# Side-chain changes in a minibinder against a bacterial CBS domain-containing protein

The target is a bacterial CBS domain-containing protein.

Target sequence: MKIKHISIPTKVARPGMSVGEVMTECVTKRVPGIPYVDQSGAISGRFSVRHMFRICCIPDDIIQGAHLLGDDIDHLDFPHIKAEDLMARSVDDFIYPDTVRLSANFQAIKALAIMEQYNTEYLFVTEGEDYQGVVTRMSVAAAIVTKECCID

Starting binder sequence: SMKLNDDEWTIVSLAKYVLANGPEGGYSPEVVASTMAALRAVLDKHGVDYDEWVAAFEERVRRR

Co-folded model of the target and the binder:
């Protein structure tokens, strides 16, 4: 089973796009993130839903004490941020400068091995320099469940 | 700019991911060492200074 047959096609994040546009793509395609393509046309980072929440919503104190927060968090809520204001922000404020990318011609088992070894939920698939889509453990599982045959 | 083959692109991307996550990534010392050694080999092959490349990338990681 080659990676090119199990990638989820998505839009990419680009300079000047809003968080709303990029987050809607992640939600619609059910992927944790999408690549960021800079003005040169190169993949130079990623938008991550997890990272966006780390920046805007979840202070480190809450994370580091999560196992201790029992009833003490009953009065805590999300920061007082209007959804419209978040959605209107520039995506450029939320870009990680790293990616994990694989060639579309590699076997799916290589994608699974990298996800385990490097502790990532997803990978970006390329064919040469062209972005093809996102691979997740779920997209591999979906191909198995549907018995999609990869005759390549 | 570097013309990387498919394996070299993967190596560079994994090294970036390790550098960006740092100690909180939970990687074993062997994974970190082998990943960074592979990065150095790719950069050396293409005439790119390892220390300069890593410093520039880490500065981009600090930008938030």
């Amino acid at each position: 089973m080659k990676i090119k047959h199990i990638s989820i096609p998505t839009k990419v994040a680009r300079p000047g796009m809003s968080v709303g546009e990029v987050m809607t793509e992640c939600v619609t395609k059910r992927v944790p993130g999408i690549p960021y393509v800079d003005q040169s046309g190169a993949i130079s980072g990623r938008f991550s839903v997890r990272h966006m929440f780390r920046i805007c919503c979840i202070p480190d104190d809450i994370i580091q004490g999560a196992h201790l927060l029992g009833d003490d968090i009953d009065h805590l809520d999300f920061p007082h941020i209007k959804a419209e204001d978040l959605m209107a922000r520039s995506v450029d404020d939320f870009i990680y400068p790293d990616t994990v990318r694989l060639s579309a011609n590699f076997q799916a088992i290589k994608a699974l091995a990298i996800m385990e070894q490097y502790n990532t939920e997803y990978l970006f698939v390329t064919e040469g320099e062209d972005y093809q889509g996102v691979v997740t453990r779920m997209s591999v599982a979906a191909a198995i469940v549907t018995k999609e045959c990869c005759i390549d | 700019s570097m013309k990387l083959n498919d394996d070299e692109w993967t190596i560079v991307s994994l090294a970036k991911y390790v550098l960006a996550n740092g100690p909180e990534g939970g990687y074993s010392p062997e994974v970190v060492a082998s990943t960074m050694a592979a990065l150095r080999a790719v950069l050396d092959k293409h005439g790119v200074d390892y220390d300069e490349w890593v410093a520039a990338f880490e500065e981009r990681v600090r930008r938030r």

All structures, and all judgments of whether a change raises, lowers or preserves binding, are computed rather than measured.

## Trial 1: D7A, Y17D and F57W

The prediction is that D7A, Y17D and F57W together weaken binding relative to the parent sequence, the best design so far. In the parent, Y17 on helix 1 lies against target V100, Y118 and T120 and hydrogen-bonds to T120. Binder F57 on helix 3 rests on target P97 and D98, while binder D7 only grazes target F106. The variant has no reliable pose, but aspartate plausibly suits this partly nonpolar site poorly. The changes are discarded.

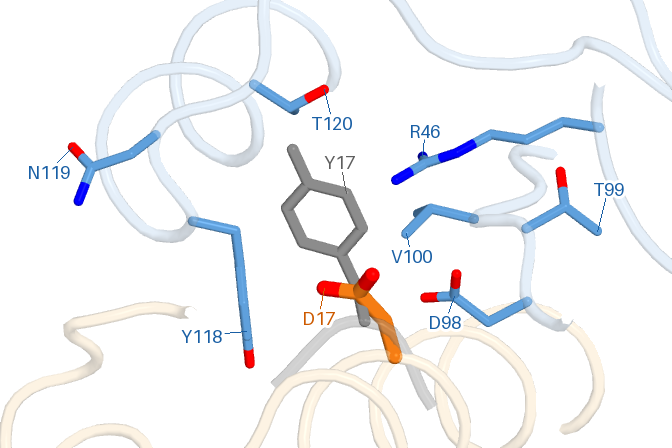
Y17D near target D98, V100, Y118 and T120, with the old side chain in gray, the new one in orange and target residues in blue. Each close-up shows one of several predicted models, with close polar atoms joined by dashes; the text counts only contacts that most of the models share.

## Trial 2: D7Y, A20E and Y27V

For the mutant D7Y, A20E and Y27V, predicted binding is greatly diminished. The parent's loop residue Y27 packs against target Y118 and hydrogen-bonds to its backbone, which valine's side chain cannot do. Glutamate at binder position 20 would also put a negative charge beside target D98. Either could matter, but the complex is too uncertain to tell, and the parent stays.

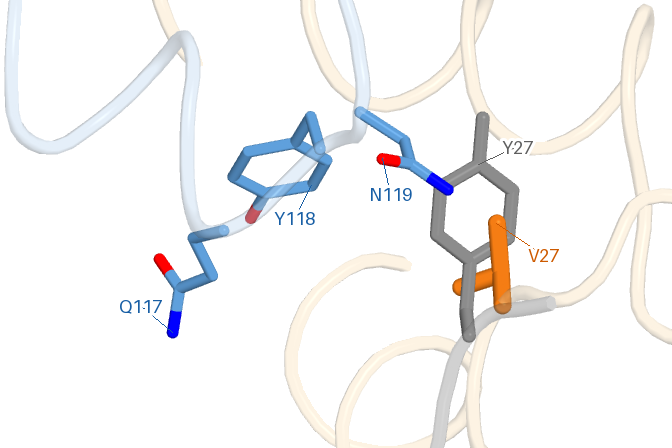
Y27V laid onto the earlier design's pose, with target Q117, Y118 and N119.

## Trial 3: D6Y, K16Y and R60W

With D6Y, K16Y and R60W, affinity is expected to fall sharply. Aromatic rings replace three charged binder residues: D6, which hydrogen-bonds to target S103; K16, beside target D98; and R60, against target P97. No dependable pose emerges, though the rings may be too bulky or may forfeit useful polar interactions. None is kept.

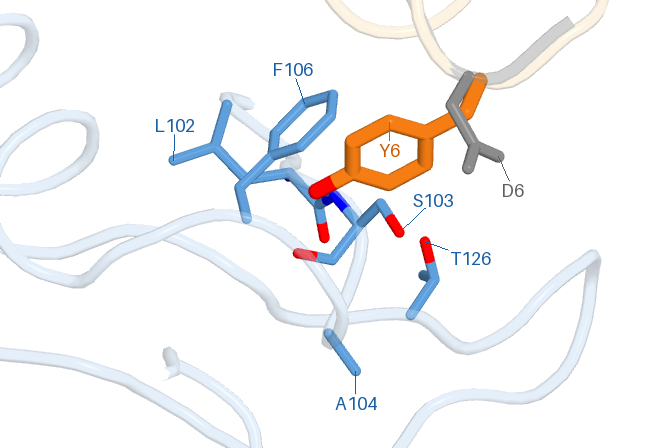
D6Y laid onto the earlier design's pose, with target L102, S103 and F106.

## Trial 4: F57H

The change is F57H, and the modelled hold on the target is about the same. Histidine gives up phenylalanine's steady contact with target P97 and D98. Elsewhere, binder D6 and D7 settle against target F106, and binder L14 reaches target V100. Either these gains compensate or the helix 3 contact contributes little. The parent retains F57.

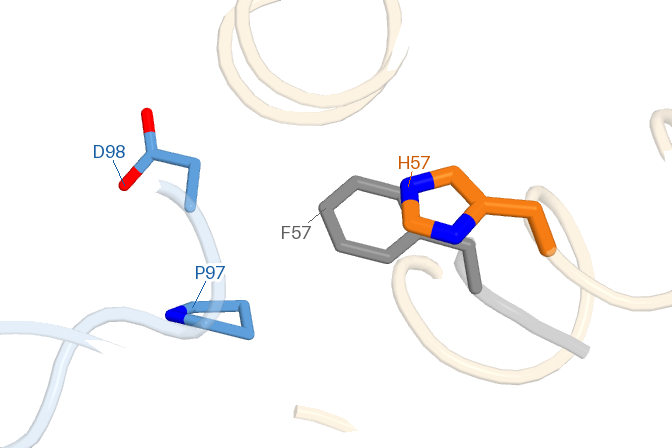
F57H beside target P97 and D98.

## Trial 5: V31F

V31F is predicted to weaken binding severely. The parent's V31, on helix 2, fits against target Q117 and Y118, whereas the variant cannot be placed with confidence. As this is the only change, the likely reading is that the site accommodates a compact branched side chain but lacks room for a phenyl ring. Valine stays.

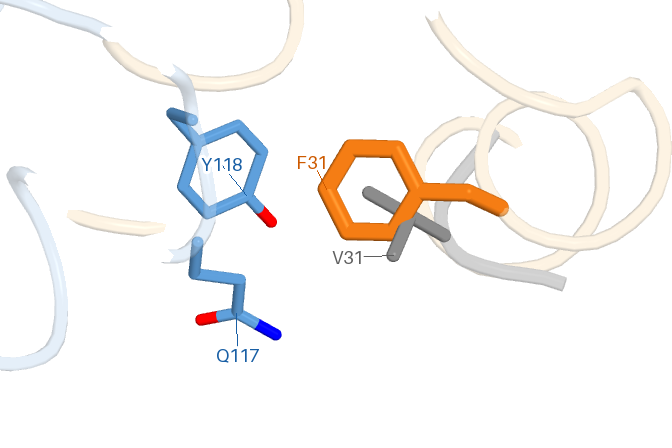
V31F beside target Q117 and Y118.

## Trial 6: D6T, D7F and Y17L

In the mutant D6T, D7F and Y17L, computed binding is much reduced. The changes remove two negative charges from helix 1, near target S103 and F106, along with the tyrosine hydroxyl that bonds to target T120. With no trustworthy pose, the loss cannot be assigned to any one of them. The parent is unchanged.

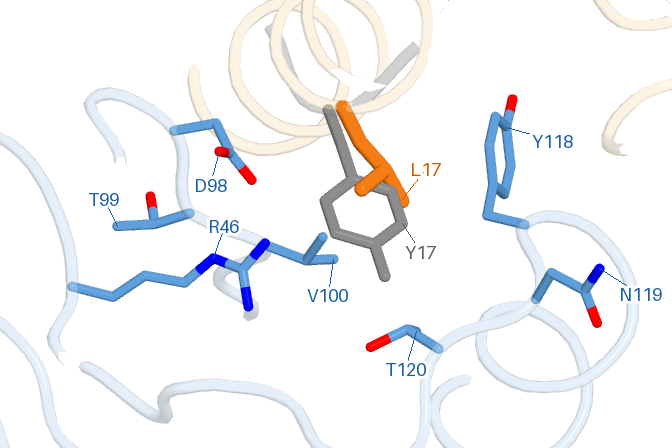
Y17L laid onto the earlier design's pose, with target V100, Y118 and T120.

## Trial 7: D6Q, F57L and R60K

Given D6Q, F57L and R60K, affinity is expected to decrease. Glutamine can still form hydrogen bonds, but it is longer than the aspartate that meets target S103, and uncharged. The other changes trim the helix 3 side chains resting on target P97. The pose is unresolved, so these remain only possible causes, and the variant is dropped.

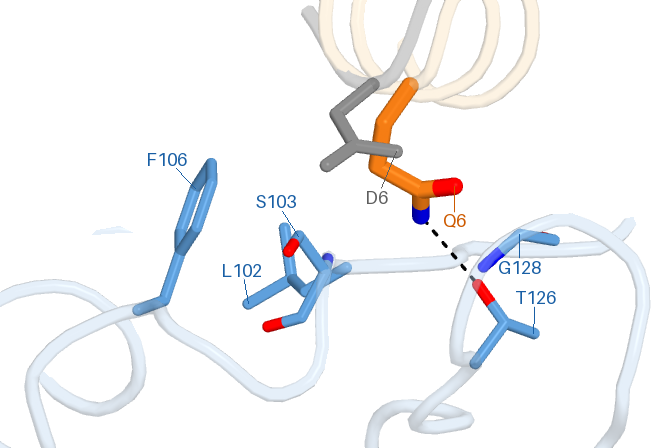
D6Q near target S103, F106 and G128.

## Trial 8: D6L, Y17D and V31F

The changes are D6L, Y17D and V31F, and the modelled hold is far looser, with no settled pose. V31F alone has already produced a loss of this order. Removing the binder's side-chain hydrogen bond to target S103 and placing a carboxylate near target V100 may add to it. The parent stands.

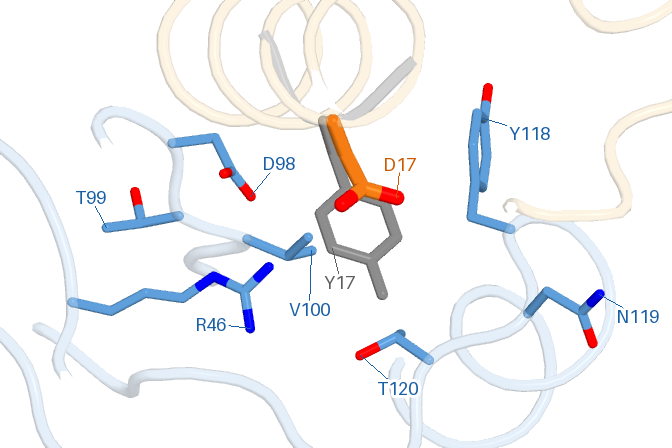
Y17D laid onto the earlier design's pose, with target D98, V100, Y118 and T120.

## Trial 9: S13E, K16R and T35Y

The prediction for S13E, K16R and T35Y is much weaker binding. Binder S13 sits against target V100 and R101 and hydrogen-bonds to the R101 backbone, while binder T35 packs against and bonds to target Y118. Larger residues probably crowd these close polar contacts, whereas K16R preserves the charge beside target D98. No reliable pose is available to check this, and all three are set aside.

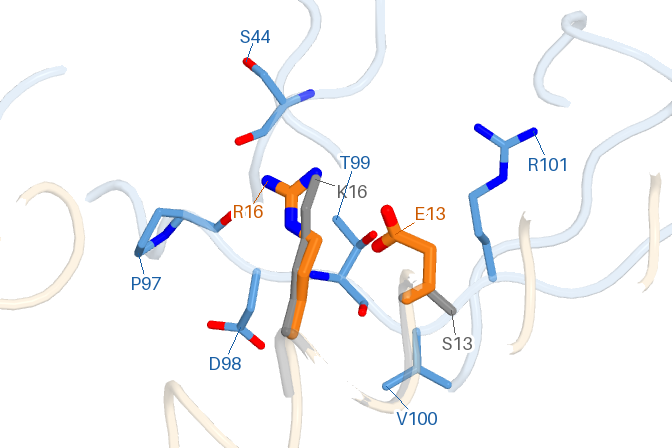
S13E and K16R laid onto the earlier design's pose, with target D98, V100 and R101.

## Trial 10: L14Y, F57M and V61L

For the mutant L14Y, F57M and V61L, predicted binding is diminished. Binder L14 lies against target Y118, where tyrosine would add both bulk and a hydroxyl needing a partner. The other changes alter helix 3 near target P97, which V61 scarcely reaches. The uncertain pose leaves their shares unknown, and the parent is retained.

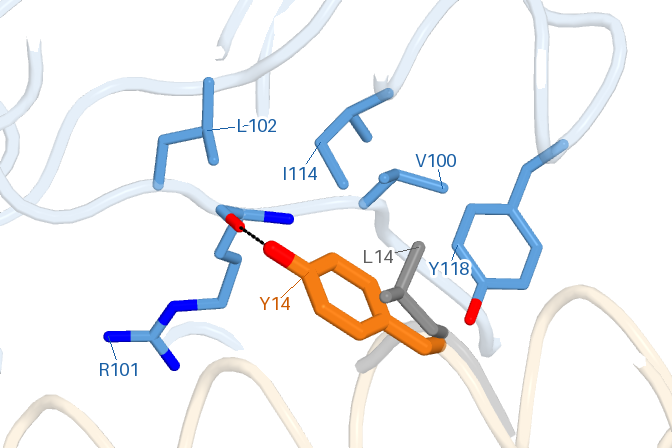
L14Y among target V100, L102, I114 and Y118.

## Trial 11: L14H, V18E and V61L

With L14H, V18E and V61L, affinity is expected to drop steeply. Binder L14 and V18 both present nonpolar surfaces to target Y118. Burying histidine and glutamate there would cost them their interactions with water, a plausible explanation although the variant has no credible pose. The changes are not adopted.

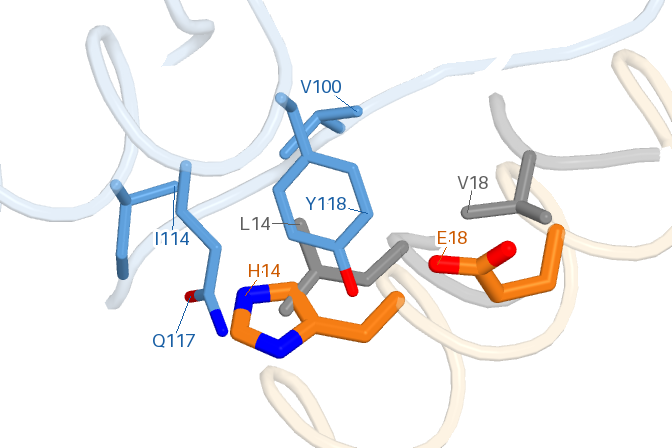
L14H and V18E near target I114, Q117 and Y118.

## Trial 12: D6L, W9Q and T10V

The changes are D6L, W9Q and T10V; the modelled hold is looser. Binder T10 touches target L102 and hydrogen-bonds to the backbone of target R101, and valine copies its shape without the hydroxyl. D6L likewise removes a polar partner for target S103, while W9Q takes a ring off target R101. Lost hydrogen bonds may be responsible, but the pose is indeterminate. The parent remains.

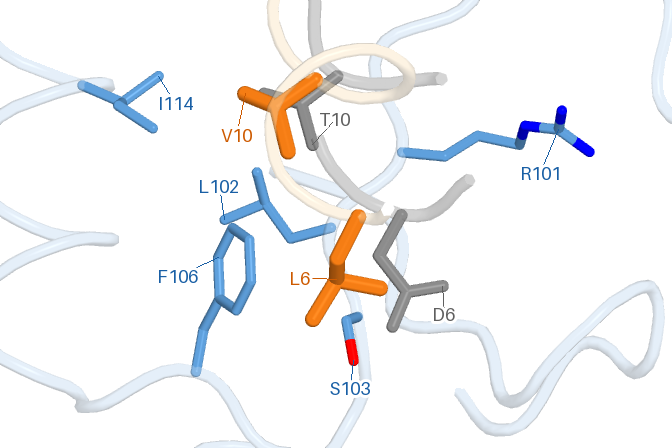
T10V and D6L near target R101, L102 and S103.

## Trial 13: W9Q, Y17A and V31F

W9Q, Y17A and V31F are predicted to weaken binding greatly, and they yield no dependable pose. The changes strip aromatic surface from contacts with target R101, V100 and T120 while adding bulk beside target Q117. Since V31F could account for the result alone, little is learned about binder positions 9 and 17. Nothing is carried forward.

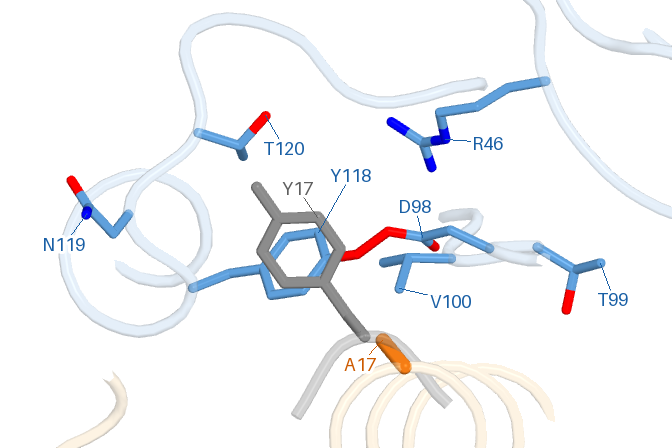
Y17A near target V100, Y118 and T120.

## Trial 14: Y17L

In the mutant Y17L, predicted binding is enhanced. Leucine keeps the packing against target V100 and T120, but gives up the contact with target Y118 and the hydrogen bond to T120. That bond is evidently dispensable, and a smaller side chain may fit more comfortably. The result also suggests that the loss in trial 6 involves D6T, D7F or both. Y17L enters the parent sequence.

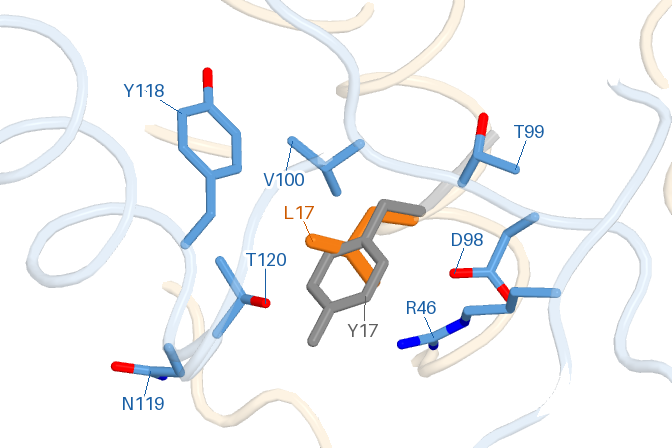
Y17L near target V100, Y118 and T120.

## Trial 15: A20L

In the event of A20L, affinity is expected to decrease. Alanine, on helix 1, touches only target D98, while leucine also reaches target Y96 and P97. However, binder K16 leaves target D98, binder F57 leaves target P97, and binder Y27 loses its hydrogen bond to the target Y118 backbone. New contacts from binder D7 to target F106 and binder L14 to target V100 do not compensate. The larger residue appears to displace its neighbors, so alanine is kept.

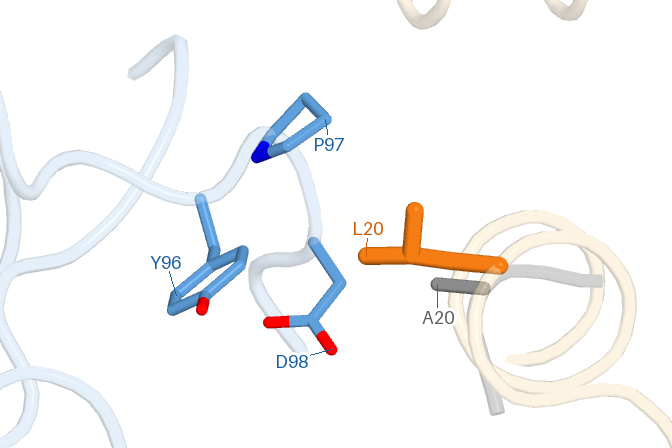
A20L beside target Y96, P97 and D98.

## Trial 16: L17H, Y27H and R60K

The changes are L17H, Y27H and R60K, and the modelled hold is tighter. Binder H17 keeps the packing on target V100, exchanges contact with target T120 for Y118, and hydrogen-bonds to both target D98 and the Y118 backbone. Binder H27 preserves tyrosine's packing and backbone hydrogen bond at target Y118, while binder K60 now only brushes target P97.

Elsewhere, binder W9 gains target G128, binder L14 gains target V100, and the binder's G26 backbone bonds to target N119. A compact ring with two polar nitrogens seems well suited to position 17, although its contribution is not isolated. All three changes join the parent sequence.

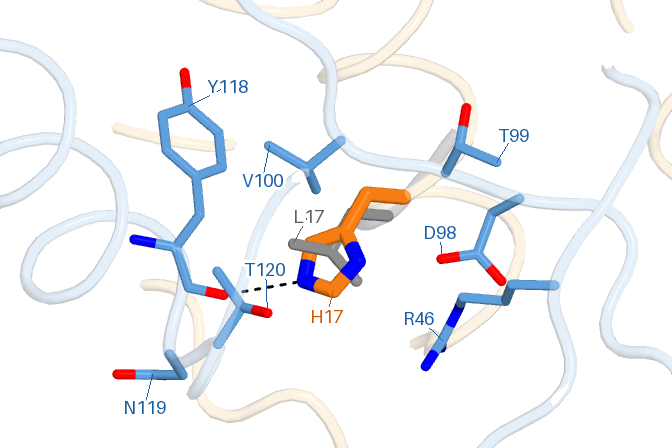
L17H among target D98, V100, Y118 and T120.

## Trial 17: W9I, K16E and S34E

The prediction is that W9I, K16E and S34E strengthen binding. Binder I9 retains tryptophan's contacts with target R101 and G128 but not E129, and binder D6 gains a hydrogen bond to the target G128 backbone. The smaller residue may let helix 1 settle closer. Binder E16 still lies against target D98 despite their like charges, and position 34 on helix 2 has no steady target contact before or after, so the contacts explain no benefit from either glutamate. All three are carried forward.

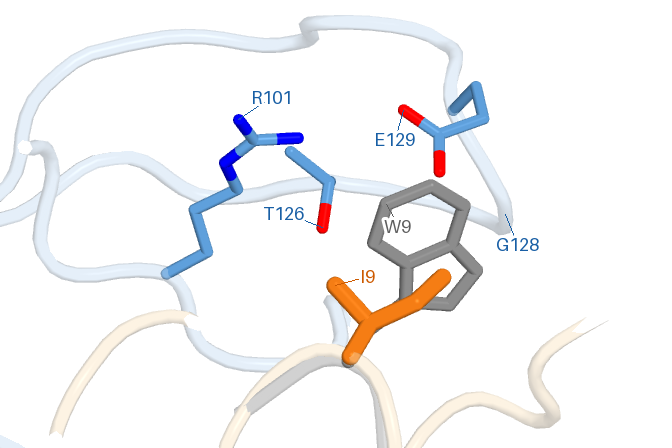
W9I near target R101, G128 and E129.

## Trial 18: D7N, I9V and L14F

For the mutant D7N, I9V and L14F, computed binding is diminished. Binder F14 adds target L102 and L123 to leucine's contacts with V100, I114 and Y118. Binder V9 keeps target R101 but no longer reaches G128, and binder N7 grazes target F106 as aspartate did. The ring may overfill its pocket, or valine may be too short; the trial cannot separate these possibilities. The parent is kept.

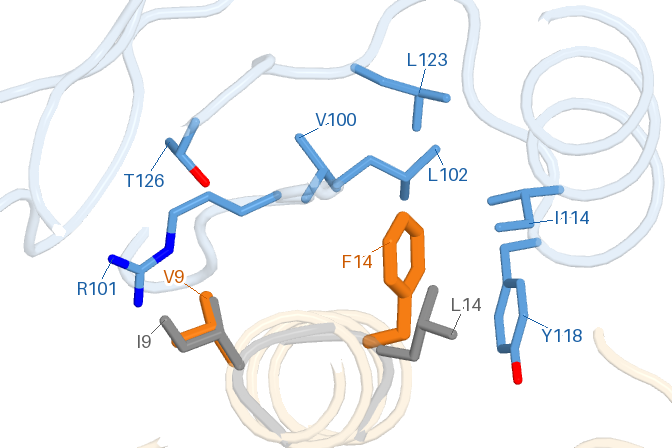
L14F and I9V with target V100, R101, L102, I114, Y118 and L123.

## Trial 19: E16S, A20L and R64G

With E16S, A20L and R64G, affinity is expected to fall substantially. Binder S16 loses contact with target D98, and glycine at the binder's C-terminus abandons arginine's packing on target Y96 and P97. Binder L20 again spreads over target Y96, P97 and D98, while binder L14 leaves target V100. The crowding suspected in trial 15 is probably compounded by the lost contacts. The changes are discarded.

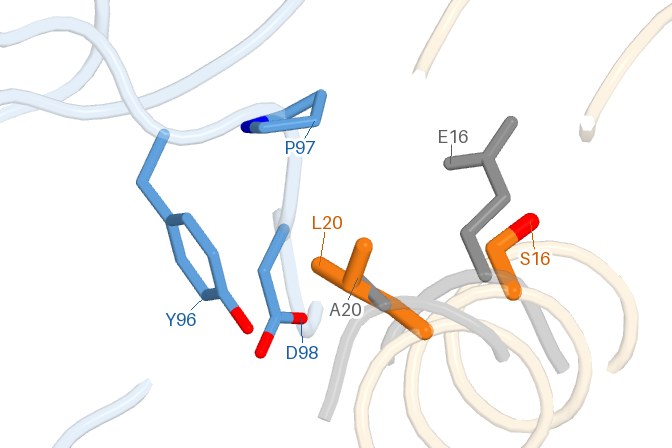
A20L and E16S beside target Y96, P97 and D98.

## The resulting design and the target's preferences

The best design is that of trial 17, which differs from the start by W9I, K16E, Y17H, Y27H, S34E and R60K. It is predicted to bind far better than the starting binder, and its interface is modelled with confidence.

Final binder sequence: SMKLNDDEITIVSLAEHVLANGPEGGHSPEVVAETMAALRAVLDKHGVDYDEWVAAFEEKVRRR

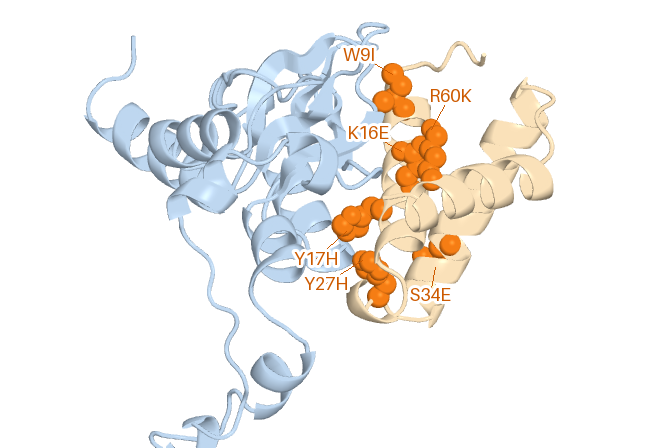
The whole final complex, with the target in pale blue, the binder in pale orange and the side chains that differ from the start as orange spheres.

The predictions favor a binder that lays helix 1 along target V100 to S103 and surrounds target Y118. Along that strand, they favor short polar side chains: binder D6 for target S103 and the G128 backbone, and binder T10 and S13 for the target R101 backbone. Isoleucine serves at binder position 9. These preferences rest on combined changes.

Around target Y118, the favored residues are the modestly sized, nonpolar L14, V18 and V31 of the binder, with T35 and H27 supplying hydrogen bonds and the backbones of G25 and G26 meeting target N119. At binder position 17, leucine is preferred to tyrosine, and the best design uses histidine to bridge target D98 and the Y118 backbone. Beside target Y96 to D98, the models favor a small residue at binder position 20, retain E16 and R64, and tolerate histidine in place of F57.

The clearest thing to avoid is added bulk at binder positions 31 and 20, where single changes lower predicted affinity. With less certainty, the predictions also disfavor rings at position 14, acidic residues at 17 and 18, and replacement of the short hydrogen-bonding side chains. On this target, a side chain that touches more residues does not necessarily improve predicted binding.